# Shaping an antibody interface on a DUF424 family protein

An arginine on a loop of the target, a DUF424 family protein from the DPANN group, sat amid acidic and hydrophobic side chains of the starting antibody Fv. All structures and changes in binding described here came from computation, not experiment.

Target sequence: MVAVADKELIGKKFKFRNTDFFVNPRFYKGRSASEKEIIVLLKSAVSMNLVGAKSVACGKSSGAISDENILMISKKVPHAQAIVMQI

Starting design: VH: QVQLVQSGAEVKKPGASVKVSCKASGYTGFIPEMHWVRQAPGQGLEWMGEIITMFNKNNYNEKFKSRVTMTRDTSTSTVYMELSSLRSEDTAVYYCARYGPDQALDLWGQGTTVTVSS VL: DIQMTQSPSSLSASVGDRVTITCRASQGIDDDLAWYQQKPGKAPKLLIYSASKLYTGVPSRFSGSGSGTDFTFTISSLQPEDIATYYCQQREELPFTFGQGTKLEIK

Antibody residues carry H: for the heavy chain or L: for the light chain and are numbered sequentially along each; target residues have no prefix.

That arginine, Arg17, formed salt bridges with H:Glu33 and H:Glu50. Nearby, CDR-H2 covered a largely hydrophobic strand surface around Phe16, Phe21 and Leu71. CDR-H1 and CDR-H3 met the loop from Asp67 to Ile70, while CDR-L1 aspartates faced Lys75. Each variant was built on the best design so far and compared with it.

## Gln81 and the surroundings of Arg17

H:Phe30Tyr ranked lower than the starting design. The CDR-H1 phenylalanine had rested against Gln81, and the added hydroxyl may have lacked room or a partner. The variant could not be placed reliably on the target, so its contacts were unknown.

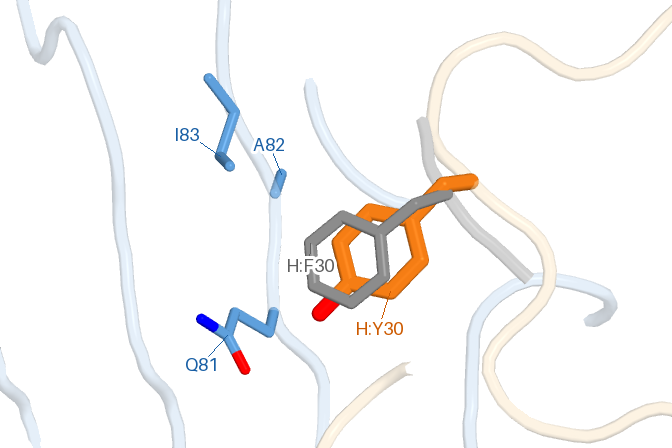
H:Phe30Tyr near Gln81, Ala82 and Ile83, with the old side chain gray, the new one orange and target residues blue. These views use one predicted model apiece and draw its polar contacts as dashes; the description keeps to bonds found in a majority of the models.

The predicted effect of L:Leu94Thr was negative. This CDR-L3 leucine had lain against Arg17, whose long side chain offers nonpolar surface as well as charge. A shorter, more polar threonine probably covered it less well, though no dependable complex emerged.

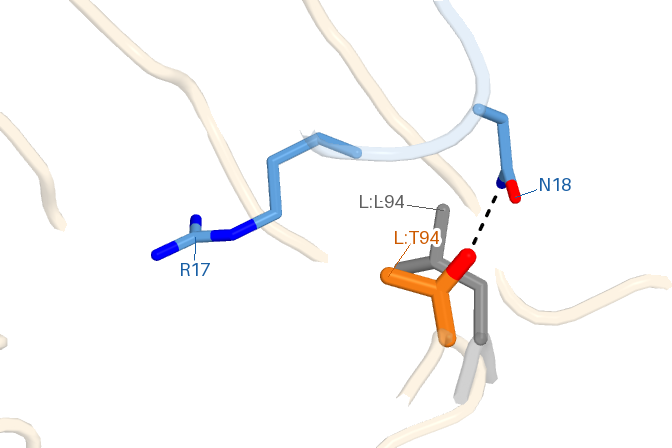
L:Leu94Thr beside Arg17 and Asn18.

Together, H:Pro32Glu, H:Asn59Tyr and H:Tyr99Asn were computed to be unfavorable. The proline had touched Asn69, the asparagine had grazed Arg17 and Asn18, and the tyrosine had both hydrogen-bonded to Arg17 and leaned on it. Losing that ring or the proline's rigidity could have hurt, but the binding mode was uncertain and no mutation was isolated.

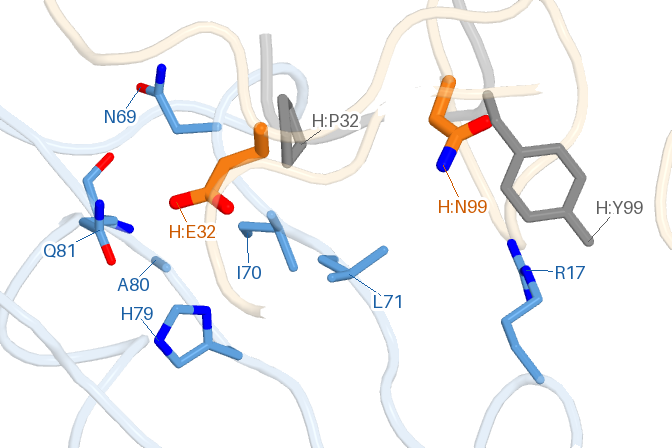
H:Pro32Glu and H:Tyr99Asn with Arg17, Asn69, Leu71 and neighboring target residues.

## Glu68 and Lys75

The combination of H:Tyr27Asn, L:Asp30Asn and L:Asp31Gln was inferior by the score. It removed a ring lying against Glu68 and neutralized aspartates that had paired with Lys75. Amides can hydrogen-bond but cannot balance a lysine's charge, a plausible cost that the unresolved pose could not confirm.

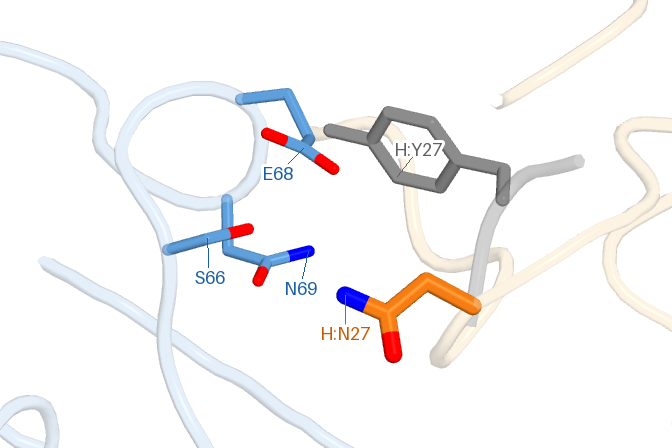
H:Tyr27Asn near Ser66, Glu68 and Asn69.

H:Asn59Ser with L:Asp30Ala also ranked lower, without a trustworthy pose. The asparagine had been marginal to the interface, whereas alanine could not keep the aspartate's salt bridge to Lys75. Either mutation might have been responsible.

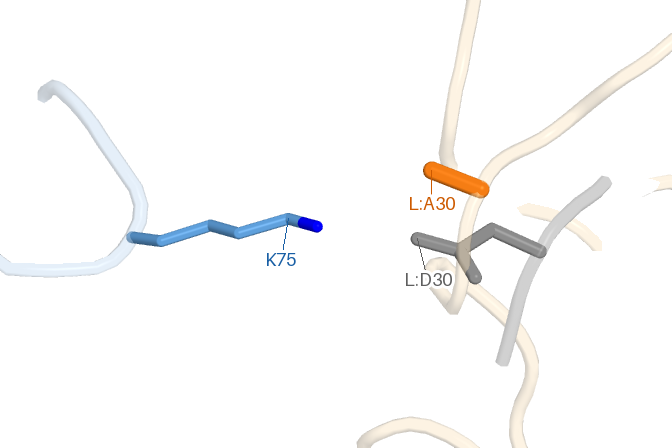
L:Asp30Ala opposite Lys75.

## CDR-H2 and the flanking loops

For H:Ile52Leu plus H:Asn59Met, the predicted effect was negative. The isoleucine had fitted against Phe16 and Arg17. Leucine is equally hydrophobic but branches differently, and methionine added length near Arg17 and Asn18. Shape may have mattered, although the variant's placement remained unclear.

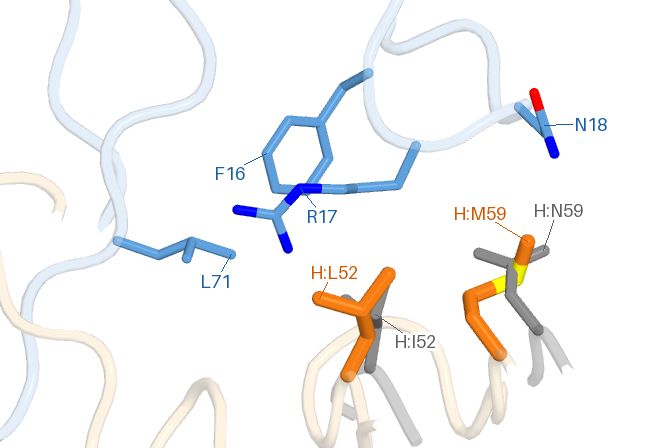
H:Ile52Leu and H:Asn59Met among Phe16, Arg17, Asn18 and Leu71.

In CDR-L1, L:Asp32Gln was computed to be unfavorable. No reliable complex was obtained, but this lone mutation removed a salt-bridge partner of Lys75, suggesting that a short acid suited the position better than a longer, neutral amide.

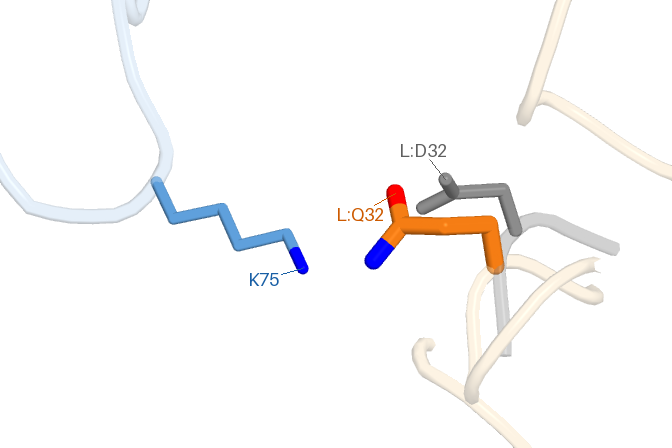
L:Asp32Gln facing Lys75.

A variant carrying H:Thr28Val, H:Phe55Asp and H:Lys57Ser ranked lower and had no well-defined pose. The threonine had made no lasting contact, and the lysine had only brushed Arg17. The phenylalanine, however, had nestled among Phe16, Phe21, Ile73 and His79. Burying a carboxylate there would probably be costly, making it the likeliest cause.

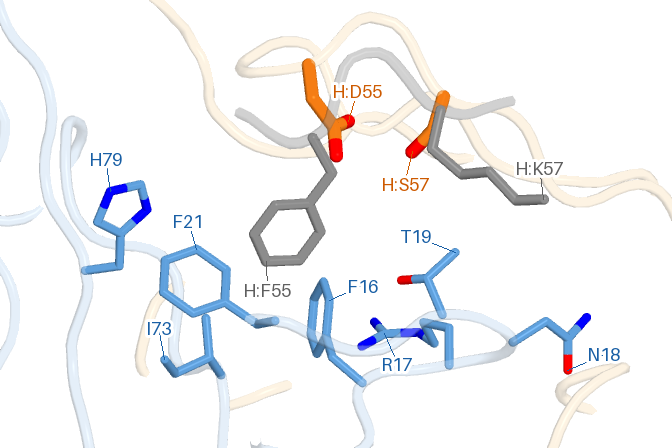
H:Phe55Asp and H:Lys57Ser near Phe16, Arg17, Phe21, Ile73 and His79.

H:Ile52Tyr, H:Phe55His and H:Arg98Asn together proved inferior by the score. Tyrosine may have crowded Phe16 and Arg17, while histidine brought polarity to the hydrophobic patch. The arginine had had little contact with Glu68. With the pose in doubt, these effects could not be separated.

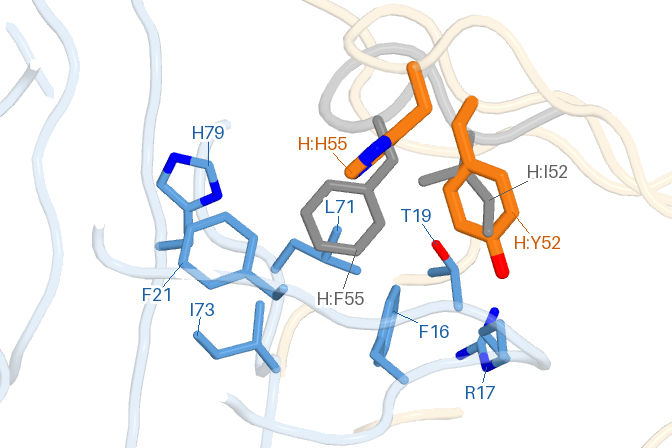
H:Phe55His and H:Ile52Tyr, overlaid on the earlier design's pose, near Phe16, Arg17, Phe21 and Leu71.

H:Gly29Val, in CDR-H1, had a negative predicted effect and gave no credible placement. The glycine had scarcely reached Asn69, so contacts explained little. Valine may have restricted a backbone shape that glycine allowed.

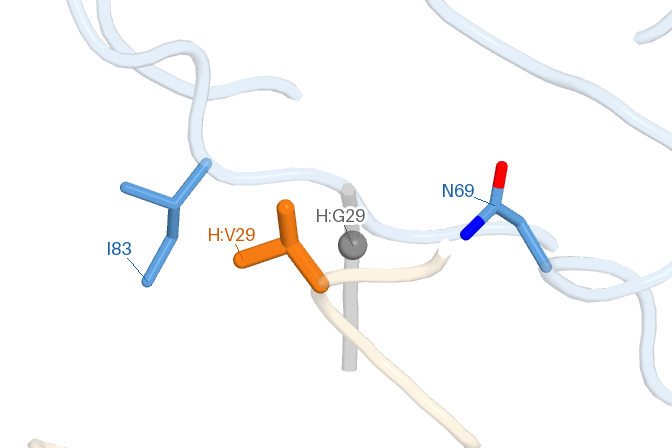
H:Gly29Val, overlaid on the earlier design's pose, near Asn69 and Ile83.

## CDR-H3 and the edges of the Arg17 site

H:Lys57Met, H:Pro101Ile and H:Gln103Met together ranked far higher than the starting design, giving a new best design so far. H:Met57 lay against Phe16 and Arg17, replacing a positive side chain that had hardly met the like-charged arginine. In CDR-H3, H:Ile101 kept the proline's contact with Asp67 and added Ile70. H:Met103 retained Met72 and extended to Ser74 and Lys75.

Broader nonpolar coverage probably drove the gain, though no mutation could be credited alone. It came despite losing the contacts of H:Pro32 with Asn69 and H:Glu33 with Leu71, and the salt bridge from L:Asp30 to Lys75.

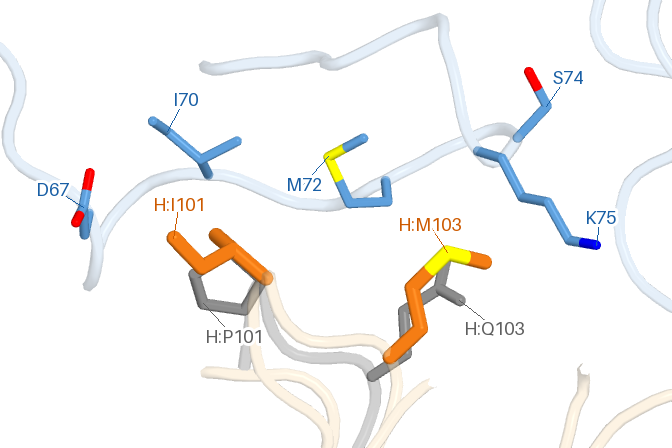
H:Gln103Met and H:Pro101Ile with Asp67, Ile70, Met72, Ser74 and Lys75.

On that background, H:Glu33Trp, H:Met57Gln and L:Leu94Thr were computed to be strongly unfavorable. All three original residues had touched Arg17. Tryptophan replaced a salt-bridging acid with a bulky ring, and the other mutations made its nonpolar neighbors more polar. This likely disrupted the arginine's site, but the modelled complex was too uncertain to tell.

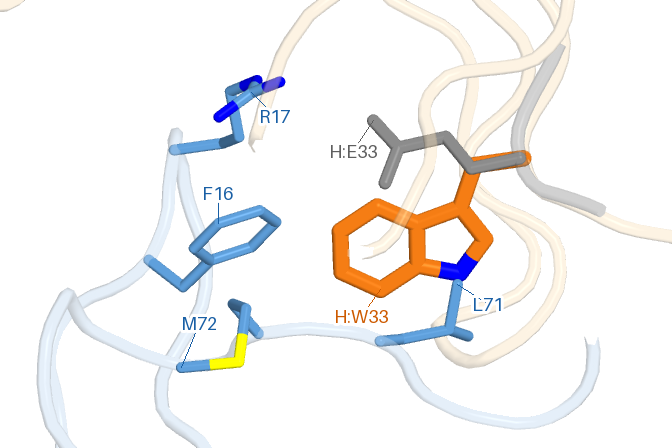
H:Glu33Trp beside Phe16, Arg17, Leu71 and Met72.

L:Phe96Ser ranked far lower than the best design so far. The CDR-L3 ring had pressed against Arg17, whereas serine made no persistent target contact. Elsewhere, H:Val2 reached Glu68, H:Met57 reached Thr19 and L:Asp30 regained Lys75, yet these did not compensate. Aromatic faces interact well with arginine, which may explain the size of the loss.

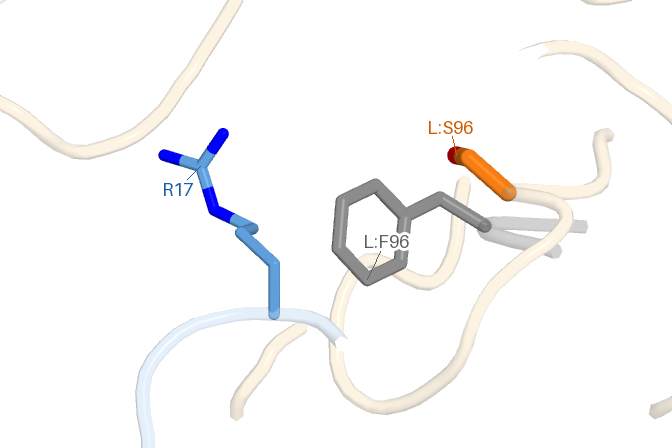
L:Phe96Ser next to Arg17.

## CDR-H1 and the strand surface

H:Ile31Phe was superior by the score and was carried forward. Isoleucine had made no stable contact, but the larger ring reached Glu68, presumably using the nonpolar part of its side chain. H:Pro32 now met Asn69 and Leu71, and H:Glu33 returned to Leu71. Meanwhile H:Phe30 left Gln81, H:Ile52 left Arg17 and H:Met57 left Phe16, so the benefit may have involved a wider resettling.

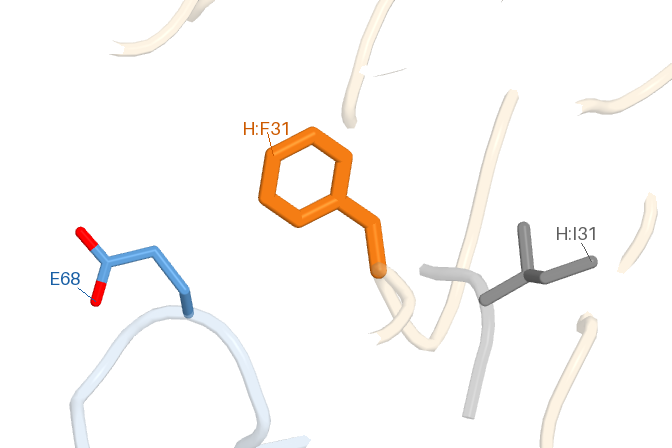
H:Ile31Phe beside Glu68.

Adding H:Phe30Leu and H:Phe55Leu had a positive predicted effect, and both were kept. H:Phe30 had by then only skimmed Glu68 and Asn69, and leucine there had no steady partner. H:Leu55 held Phe16, Phe21 and Leu71 but gave up Ile73 and His79. H:Pro32 gained Ile70, H:Ile52 recovered Arg17, and H:Met54 formed a backbone hydrogen bond with Gln81. Smaller hydrophobic side chains may have let the loops seat better, though neither mutation was tested alone.

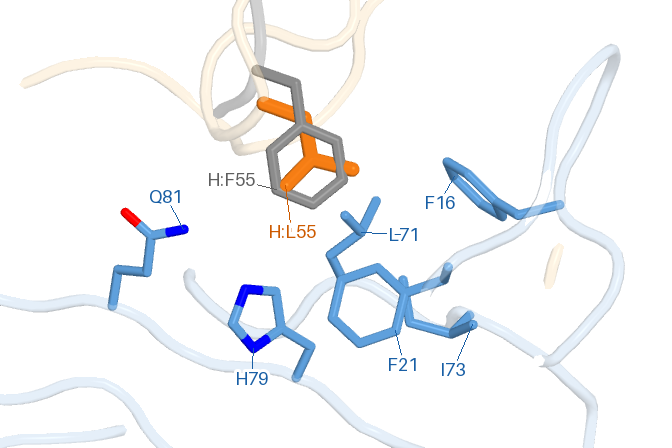
H:Phe55Leu with Phe16, Phe21, Leu71, Ile73, His79 and Gln81.

## What the target wants from a binder

This last variant was the best overall. It ranked far above the start and had a confidently predicted interface, carrying H:Phe30Leu, H:Ile31Phe, H:Phe55Leu, H:Lys57Met, H:Pro101Ile and H:Gln103Met.

Final design: VH: QVQLVQSGAEVKKPGASVKVSCKASGYTGLFPEMHWVRQAPGQGLEWMGEIITMLNMNNYNEKFKSRVTMTRDTSTSTVYMELSSLRSEDTAVYYCARYGIDMALDLWGQGTTVTVSS VL: DIQMTQSPSSLSASVGDRVTITCRASQGIDDDLAWYQQKPGKAPKLLIYSASKLYTGVPSRFSGSGSGTDFTFTISSLQPEDIATYYCQQREELPFTFGQGTKLEIK

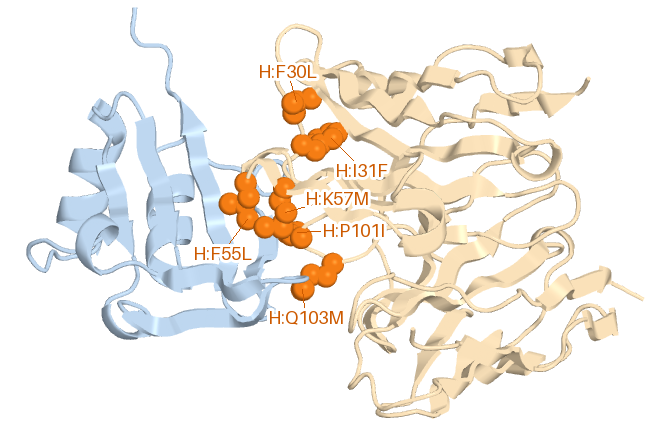
The final complex, with the target pale blue, the antibody pale orange and side chains that differ from the start as orange spheres.

The predictions favor surrounding Arg17 with both charge and nonpolar cover: acids at H:33 and H:50, leucine at L:94 and an aromatic ring at L:96. Small polar replacements at those light-chain positions were each unfavorable on their own.

Across Phe16, Phe21 and Leu71, they favor hydrophobic side chains, represented by H:Ile52, H:Met54, H:Leu55 and H:Met57. Position H:55 did not need a ring, but variants with aspartate or histidine there ranked lower. In CDR-H3, the favored design used isoleucine at H:101 to reach Ile70 and methionine at H:103 to span Met72 to Lys75.

Near Glu68, the models support rings at H:27 and H:31, with glycine retained at H:29 and tyrosine avoided at H:30. For Lys75 they favor acids at L:31 and especially L:32, where neutralization alone hurt; the L:Asp30 salt bridge appeared dispensable. L:Arg91 remained close to Lys75, a possible repulsion that went untested.

Overall, the predictions favor extending nonpolar contact at the edges of the site, and argue against stripping Arg17 of its cover or putting polar groups into the hydrophobic patch.